# Reshaping an antibody against a Streptomyces acyl carrier protein

The starting design is an antibody Fv that has no reliably modelled position on its target, an acyl carrier protein from Streptomyces. All structures and outcomes here are computed predictions, and real binding may differ.

Target: MTQSLFDQVADELVKAFQVDREDITPDSTLEELGLDSLALMELTVRFEDQTGLELPDTEDARLGTRSTLADITAVLGTVLPSGASGSPIFPHQTQPEGTS

Starting design: VH: EVQLQQSGPELVKPGASVKMSCKASGYTFTHHLMHWNKQSHGKSLEWIGYIVPRNGNAGYNHKFKGKATLTVDKSSSTAYMDVRTLTSEDSAVYYCGREQASILAYWGQGTTLTVSS VL: DVLMTQTPLSLPVSLGDQASISCRSSQTLLYFFGQSLLEWYLQKPGQSPKLLIYKASNRASGVPDRFSGSGSGTDFTLKISRVEAEDLGVYYCFQGLDYPFTFGGGTKLEIK

The predicted pose of the binder on its target:
């Protein structure tokens, strides 16, 4: 059973930054969750490391701490291969190494 | 429904301080930034700053650093603004506003502050 | 600080007229996917500001379709196709992208 991309991003925020899952909604911003630009950078690096893909880095469409989780999820979705909807992006906690 | 209920009007003397409140209801208080804005009579709005209710961290417009202090009480879902060392230039209507998805969509009714000798 | 310049400062109209209000920012307001983080508010006398338009062109809930926003980057326009009495008041543009957030100086829409 696979999660939506939004749910995967939300779960990664819980794991990486100890945000309460109940506080996370599509309208949430990183600032509202008490997170800063370093947290955004780390989330981005984790995504790129896990997928091998690079996010767009155009000055007109750059993500920031004012981005909502829906916005972040949409950007991540644009670089995923066609038909990858619902595929795991961030591994489950059962990874043998490289965790924490 | 989202409601922001601000405290009543204040008439104070120069040099004093005032603390005004903004009580939130109809949503989870810790999920959204709270902003404060100032409007002097007959003038445009000025953004004062924001507060993150989850952790109490605040950011300020440089024009209001040292003048305004923002706090929250999570147990009562209430945001506060303290304005110190009052002068006649602090006379204004002050609004709290809650953002949603980076949009300042909900505004309180305003607190009128009059600083008079 | 991002300077928000509104023109005109006063816009006298007759009911039923088309009205057009301009807002220019000193820095780009472009956000991700080509969106611009620019809002329009109407403040009627004795009331708090009310959101009309967000992200330059999206009408807030309950806002009549005679209001439309356009523009991108640094140049934005609010249009009212047929002015009604309840539209009178002061209109503000606002950028909530870069701290400190800033408002335009306002445009008073009033009867000739």
């Amino acid at each position: 059973m696979t999660q939506s991309l939004f749910d995967q991003v939300a779960d990664e925020l819980v794991k990486a930054f100890q945000v309460d899952r109940e506080d996370i909604t599509p309208d949430s911003t990183l600032e509202e969750l008490g997170l800063d630009s370093l947290a955004l950078m780390e989330l981005t690096v984790r995504f790129e490391d896990q997928t091998g893909l690079e996010l767009p880095d155009t000055e007109d469409a750059r993500l920031g701490t004012r981005s909502t989780l829906a916005d972040i999820t949409a950007v991540l979705g644009t670089v995923l291969p066609s038909g990858a909807s619902g595929s795991p992006i961030f591994p489950h906690q059962t990874q043998p190494e490289g965790t924490s | 429904e989202v409601q922001l209920q601000q405290s009543g009007p204040e008439l104070v003397k120069p040099g004093a301080s005032v603390k005004m409140s903004c009580k939130a209801s109809g949503y989870t208080f810790t999920h959204h930034l709270m902003h404060w804005n100032k409007q002097s009579h007959g003038k445009s709005l000025e953004w004062i700053g924001y507060i993150v209710p989850r952790n109490g961290n605040a950011g300020y417009n440089h024009k209001f650093k040292g003048k305004a202090t923002l706090t929250v009480d999570k147990s009562s879902s209430t945001a506060y603004m303290d304005v110190r060392t009052l002068t006649s230039e602090d006379s204004a209507v002050y609004y709290c506003g809650r953002e949603q998805a980076s949009i300042l969509a909900y505004w309180g009714q305003g607190t009128t502050l009059t600083v008079s000798s | 600080d991002v300077l928000m310049t509104q023109t005109p400062l006063s816009l006298p109209v007759s009911l039923g007229d088309q009205a057009s209000i301009s807002c220019r920012s000193s820095q780009t307001l472009l956000y991700f996917f080509g969106q611009s983080l620019l809002e329009w508010y109407l403040q009627k006398p004795g009331q708090s500001p009310k959101l009309l338009i967000y992200k330059a062109s999206n009408r807030a809930s309950g806002v009549p379709d005679r209001f439309s926003g356009s523009g991108s980057g640094t140049d934005f326009t609010l249009k009212i196709s047929r002015v009604e009495a309840e539209d009178l008041g002061v209109y503000y543009c606002f950028q909530g992208l870069d701290y400190p957030f800033t408002f335009g100086g306002g445009t008073k829409l009033e009867i000739k």

Numbering runs sequentially along each chain. Each mutant is compared with the parent sequence, meaning the best design so far.

## Heavy-chain S102R

What does a long, positive arginine do in place of a small serine in CDR-H3? Predicted affinity increases, and the swap is kept. The antibody now settles into a definite pose, with heavy-chain Arg102 lying against target Arg66 and hydrogen bonding to its backbone. These contacts apparently outweigh the repulsion between two positive charges.

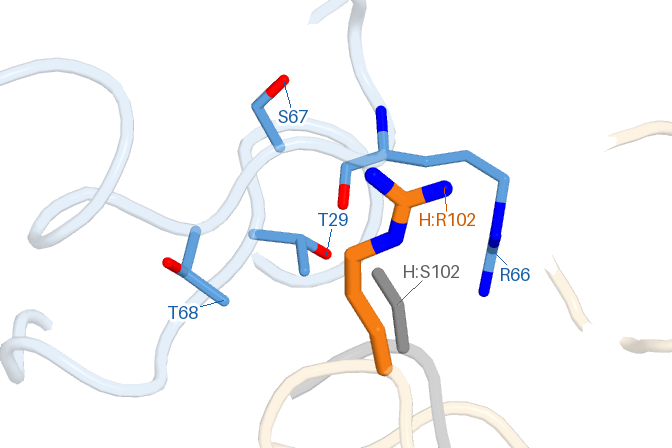
Heavy-chain S102R near target Thr29, Arg66, Ser67 and Thr68, with the old side chain gray, the new one orange and target residues blue. Each close-up shows one of several predicted models, with close polar atoms joined by dashes; the text follows the consensus of the predictions, so the two can differ.

## Heavy-chain H31Y + A101N

How do larger side chains fare in CDR-H1 and CDR-H3? The mutant ranks far lower. In the parent sequence, heavy-chain His31 hydrogen bonds to target Asp23, and heavy-chain Ala101 rests against target Asp27. Afterward the pose becomes uncertain. Either replacement may crowd its acidic neighbor.

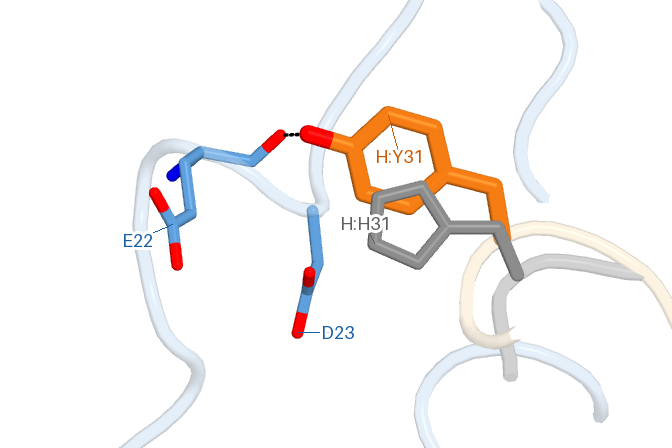
Heavy-chain H31Y near target Glu22 and Asp23.

## Light-chain Y31G + F32L

What follows from replacing two adjacent rings in CDR-L1? Predicted affinity decreases sharply. Both rings lean on target Arg62 and Asp71; the tyrosine also hydrogen bonds to target Ser67, and the phenylalanine reaches target Val75. The mutant has no dependable placement. Glycine removes more than leucine does, making it the likelier cause.

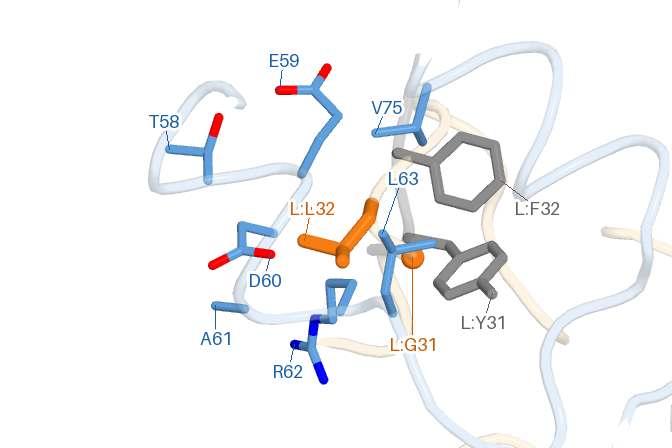
Light-chain Y31G + F32L laid onto the earlier pose, near target Glu59, Arg62, Leu63 and Val75.

## Heavy-chain V52N + light-chain G96D

What about an amide in CDR-H2 and an acid in CDR-L3? The pair outperforms in silico and is carried forward. Heavy-chain Asn52 hydrogen bonds to the backbone of target Glu31, a residue the valine only rested against. Light-chain Asp96, like the glycine, just grazes target Arg66, though their charges are complementary. Either swap could supply the gain, which comes despite heavy-chain Arg102 losing its bond to the target Arg66 backbone.

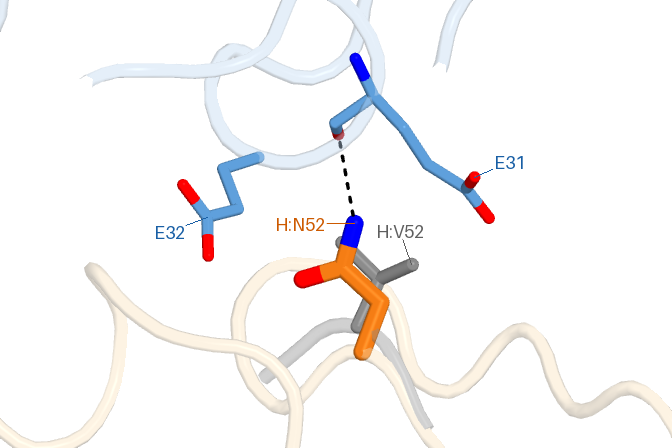
Heavy-chain V52N near target Glu31 and Glu32.

## Heavy-chain R54G + R102N

What happens when CDR-H2 and CDR-H3 each give up an arginine? The mutant ranks lower. Heavy-chain Arg54 forms a salt bridge with target Asp23, bonds to the backbone of target Glu32 and touches target Leu33; glycine does none of this. Heavy-chain Asn102 hydrogen bonds to target Arg66 without the repulsion, but no longer lies against it. New hydrogen bonds from the light chain to target Asp60 and Glu31 evidently fail to compensate.

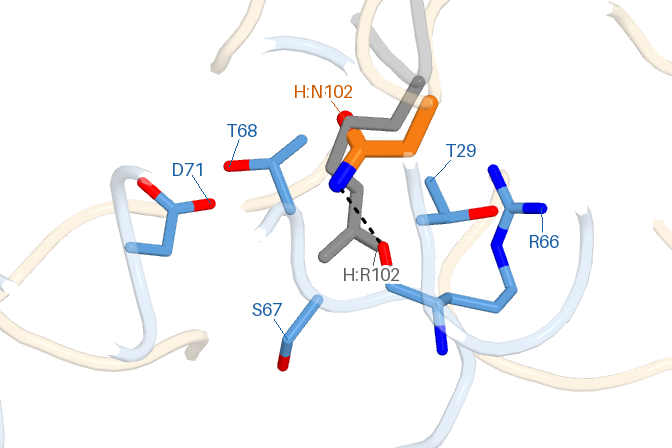
Heavy-chain R102N near target Thr29, Arg66, Ser67, Thr68 and Asp71.

## Heavy-chain R102S + light-chain D96G

How does the design respond to restoring these two original residues? The reversal is computed to be unfavorable. Heavy-chain Ser102 and light-chain Gly96 both hydrogen bond with target Arg66, and light-chain Asp98 gains a salt bridge to target Arg62. Those bonds do not explain a decline; losing the arginine's broad contact or the aspartate's charge might.

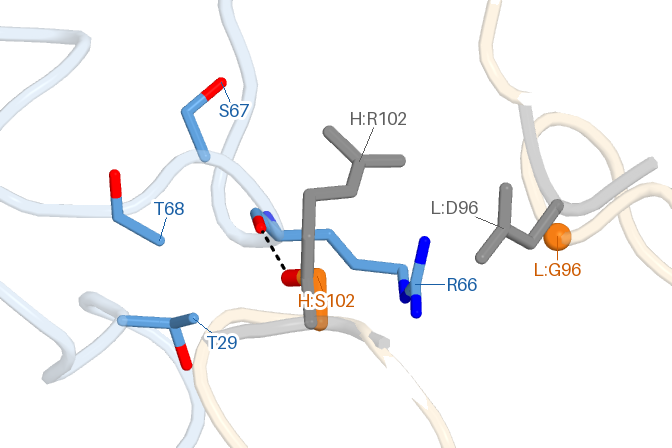
Heavy-chain R102S + light-chain D96G near target Thr29, Arg66, Ser67 and Thr68.

## Light-chain Y99F + F101R

What if CDR-L3 sheds a hydroxyl and gains a positive charge? It underperforms in silico. Light-chain Phe99 still meets target Arg66 but lacks the tyrosine's hydrogen bond. At light-chain position 101, a ring touching that same arginine gives way to a like charge. Both changes plausibly hurt.

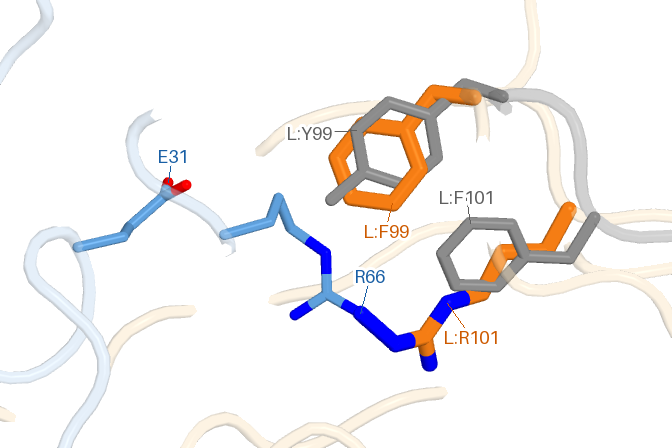
Light-chain Y99F + F101R near target Glu31 and Arg66.

## Heavy-chain L33A + E99R

What comes of trimming CDR-H1 while reversing a charge in CDR-H3? Predicted affinity decreases steeply, and the pose is no longer clear. Heavy-chain Leu33 had nestled against target Glu32, bonding to it through its own backbone. Heavy-chain Glu99 had formed a salt bridge with target Arg66. An arginine might suit nearby target Glu32, but would replace that bridge with repulsion.

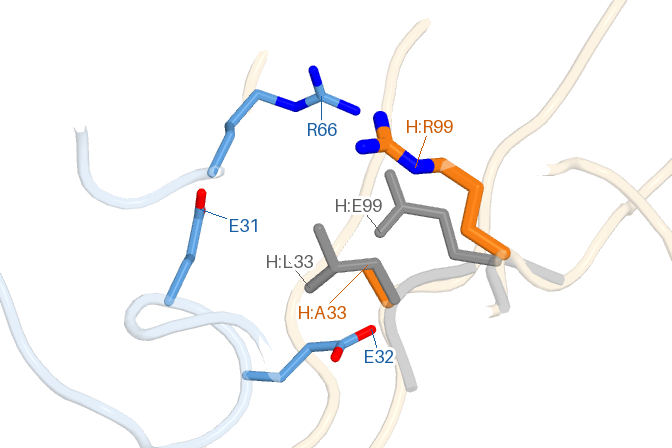
Heavy-chain L33A + E99R laid onto the earlier pose, near target Glu31, Glu32 and Arg66.

## Heavy-chain L33A + light-chain D96K

And the same alanine paired with a lysine in CDR-L3? This ranks far lower too, with no settled pose. Alanine offers target Glu32 less surface than leucine, while lysine puts a positive charge where aspartate skimmed target Arg66. The repeated L33A is suspect, but both mutants containing it also reverse a charge.

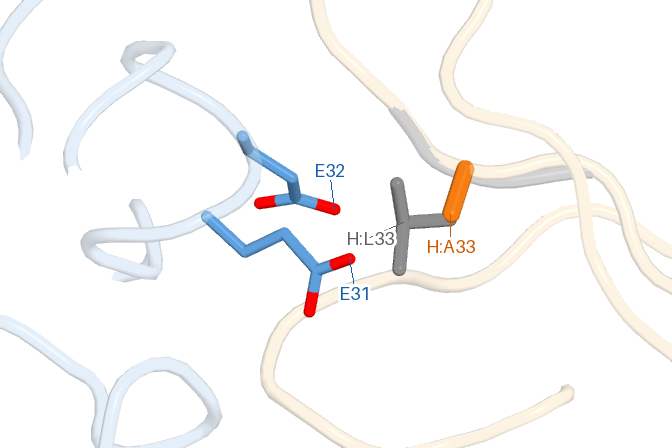
Heavy-chain L33A laid onto the earlier pose, near target Glu31 and Glu32.

## Light-chain Y31F + D96P

How do phenylalanine in CDR-L1 and proline in CDR-L3 work together? They are computed to be strongly unfavorable, and the model cannot place the antibody reliably. Phenylalanine lacks the hydroxyl with which light-chain Tyr31 can bond to target Asp71. Proline removes the acid near target Arg66 and may distort the loop. Their effects cannot be separated.

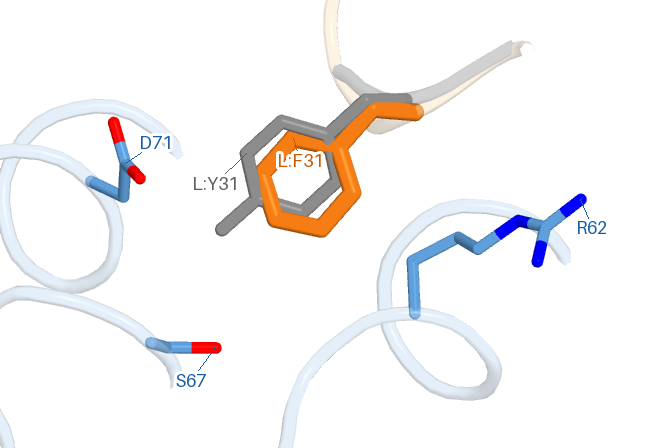
Light-chain Y31F laid onto the earlier pose, near target Arg62, Ser67 and Asp71.

## Heavy-chain R54H

What does histidine make of this CDR-H2 position? Predicted affinity decreases greatly, and the pose becomes doubtful. This single swap isolates the importance of heavy-chain Arg54. Shorter and mostly neutral, histidine probably cannot reproduce both the salt bridge to target Asp23 and the bond to the target Glu32 backbone.

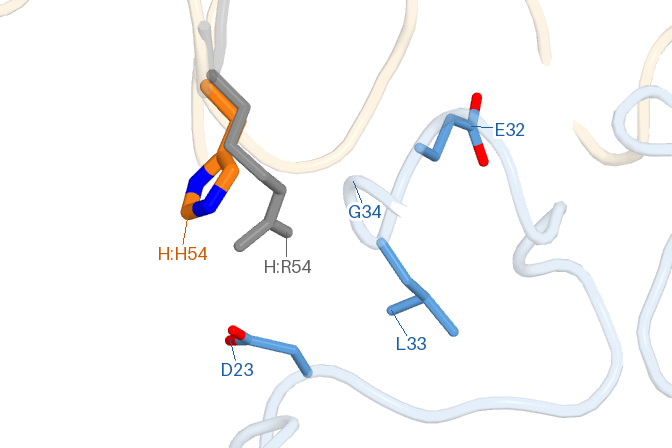
Heavy-chain R54H near target Asp23, Glu32, Leu33 and Gly34.

## Light-chain T28A

What changes when this CDR-L1 threonine shrinks to alanine? The ranking is essentially unchanged, so the parent sequence stays. Threonine only brushes target Arg62, and alanine makes no lasting contact, suggesting there is little to lose here.

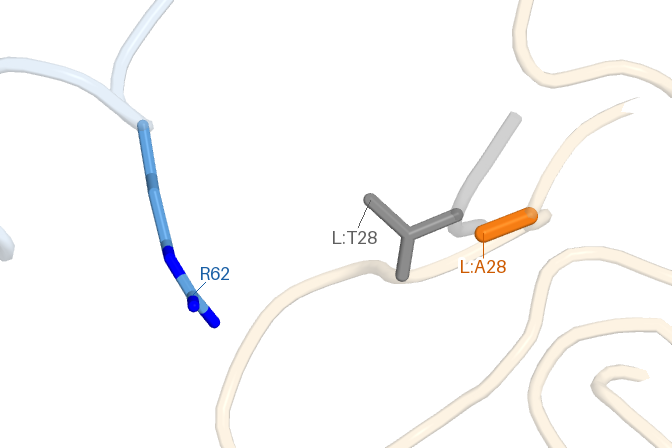
Light-chain T28A near target Arg62.

## Heavy-chain Q100H + light-chain F101L

How about adding a ring to CDR-H3 and removing one from CDR-L3? The mutant ranks higher and becomes the parent sequence. The swapped sites do not explain why: heavy-chain His100 loses glutamine's hydrogen bond to target Asp27, and light-chain Leu101 touches target Arg66 less than phenylalanine did. The benefit may be indirect, since heavy-chain Leu33 now contacts target Glu31 and light-chain Tyr99 hydrogen bonds to it.

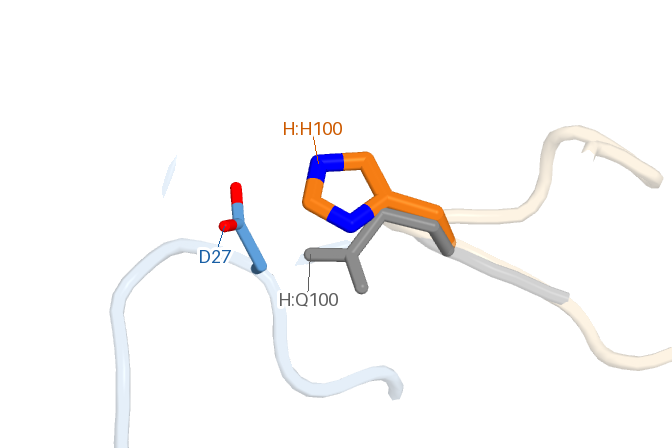
Heavy-chain Q100H near target Asp27.

## Light-chain F32L + D98E

What results from leucine in CDR-L1 and a longer acid in CDR-L3? Predicted affinity increases, and both swaps are retained. Light-chain Leu32 keeps the ring's contacts with target Leu63, Asp71 and Val75 and adds target Glu59. Light-chain Glu98 loses aspartate's salt bridge to target Arg62, but the backbone of light-chain Tyr31 now bonds to that arginine. CDR-L1 may simply fit better, though neither swap is isolated. Leucine's acceptability here further implicates Y31G in the earlier pairing.

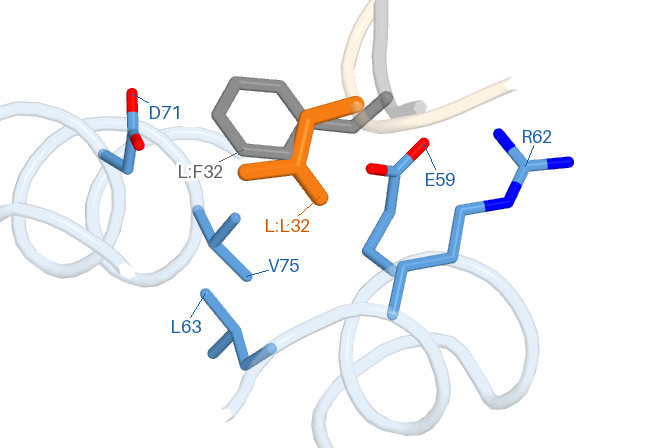
Light-chain F32L, with the old binder laid onto the new pose, near target Glu59, Arg62, Leu63, Asp71 and Val75.

## Heavy-chain Y106E + light-chain Y54S

What is the effect of replacing a CDR-H3 tyrosine and a framework tyrosine? The mutant performs comparably in silico and is not adopted. The heavy-chain ring had touched target Glu97, and the light-chain ring target Gln95 and Pro96; neither replacement holds a contact. Heavy-chain His100 shifts from target Thr94 to hydrogen bond with target Asp27. Contacts with the target's C-terminal tail thus appear replaceable.

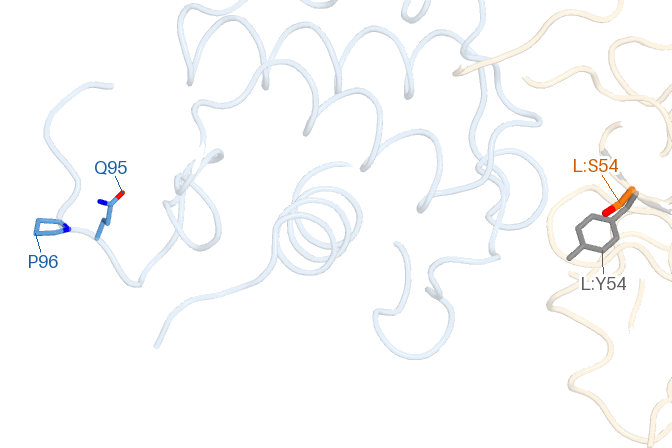
Light-chain Y54S near target Gln95 and Pro96.

## Heavy-chain R54G + light-chain Y31L

Where do glycine in CDR-H2 and leucine in CDR-L1 leave the design? It underperforms by a wide margin in silico. Glycine forfeits the arginine's contacts, including the salt bridge to target Asp23. Leucine loses tyrosine's hydrogen bonds to target Arg62, Ser67 and Asp71, and merely skims target residues 59 to 62. Two separate anchors seem to loosen together.

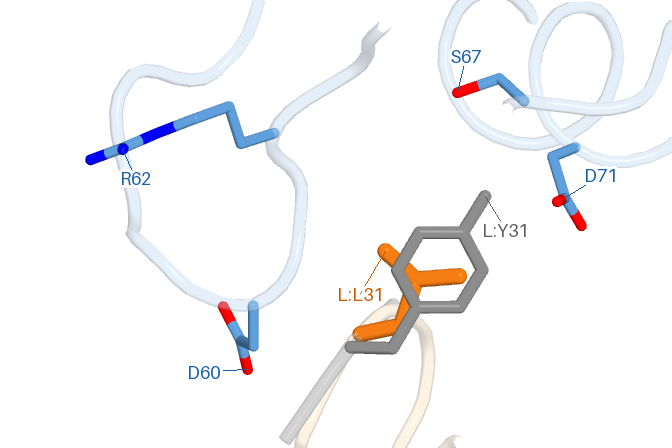
Light-chain Y31L near target Asp60, Arg62, Ser67 and Asp71.

## Heavy-chain A105L + light-chain Y54P

What do a bulkier CDR-H3 residue and a framework proline bring? Predicted affinity holds roughly level, and the parent sequence stands. Heavy-chain Leu105 loses alanine's faint touch on target Pro96 and Glu97, while light-chain Pro54 gives up tyrosine's contact with target Gln95 and Pro96. Heavy-chain His100 again moves to target Asp27, perhaps offsetting the loss.

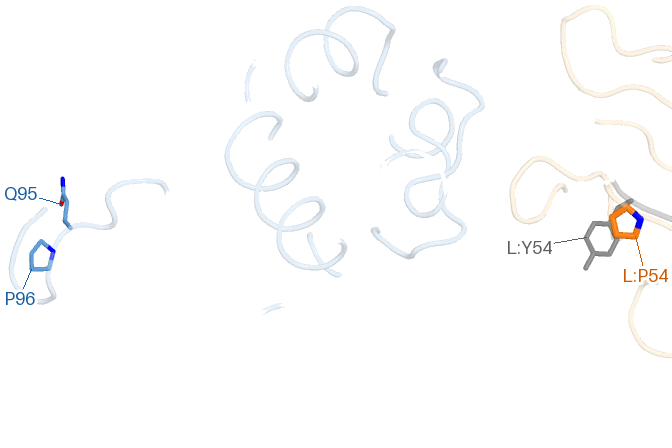
Light-chain Y54P near target Gln95 and Pro96.

## Heavy-chain N52V + H100Q

What if these two heavy-chain positions return to their starting residues? The computed effect is close to neutral, so nothing is carried forward. Valine loses the bond to the target Glu31 backbone. Glutamine trades histidine's hydrogen bonds with target Thr94 for one with target Asp27. These changes may cancel, or the earlier gains may owe more to the accompanying light-chain swaps, G96D and F101L.

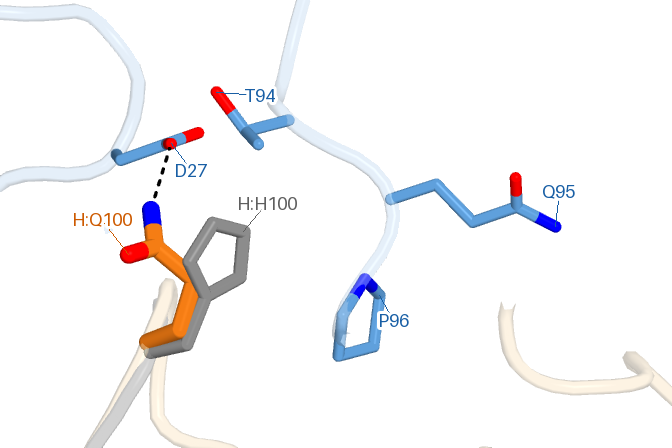
Heavy-chain H100Q near target Asp27, Thr94, Gln95 and Pro96.

## What the target wants

The best design combines heavy-chain V52N + Q100H + S102R with light-chain F32L + G96D + D98E + F101L. It ranks far higher than the start and has a confidently predicted interface.

Final design: VH: EVQLQQSGPELVKPGASVKMSCKASGYTFTHHLMHWNKQSHGKSLEWIGYINPRNGNAGYNHKFKGKATLTVDKSSSTAYMDVRTLTSEDSAVYYCGREHARILAYWGQGTTLTVSS VL: DVLMTQTPLSLPVSLGDQASISCRSSQTLLYLFGQSLLEWYLQKPGQSPKLLIYKASNRASGVPDRFSGSGSGTDFTLKISRVEAEDLGVYYCFQDLEYPLTFGGGTKLEIK

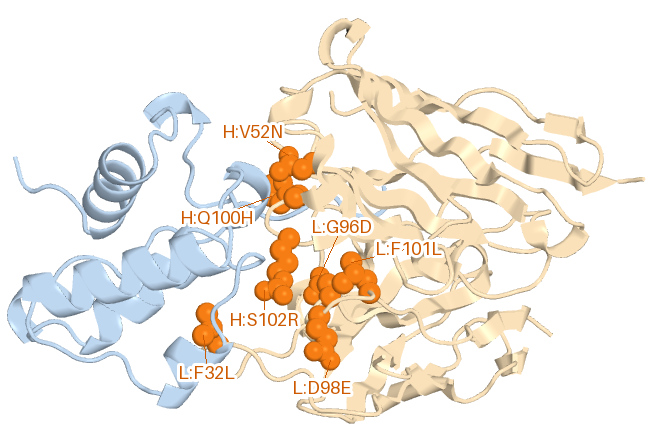
The final complex, with the target pale blue, the binder pale orange and side chains that differ from the start as orange spheres.

The predictions favor a long, positive side chain at heavy-chain position 54, reaching target Asp23, alongside heavy-chain His31 and Leu33 against target Asp23, Glu31 and Glu32. Around target Arg66, they favor acids at heavy-chain 99 and light-chain 96, a hydrogen-bonding tyrosine at light-chain 99 and, despite its charge, arginine at heavy-chain 102. Near target Ser67 and Asp71, they favor the ring and hydroxyl of light-chain Tyr31, with a hydrophobic neighbor at position 32 covering target Leu63 and Val75.

The modelled results argue against shortening heavy-chain Arg54, replacing light-chain Tyr31 or adding further positive charge near target Arg66, though much of this rests on paired swaps. Light-chain position 28 and the tested contacts with the target's tail appear to leave the most freedom.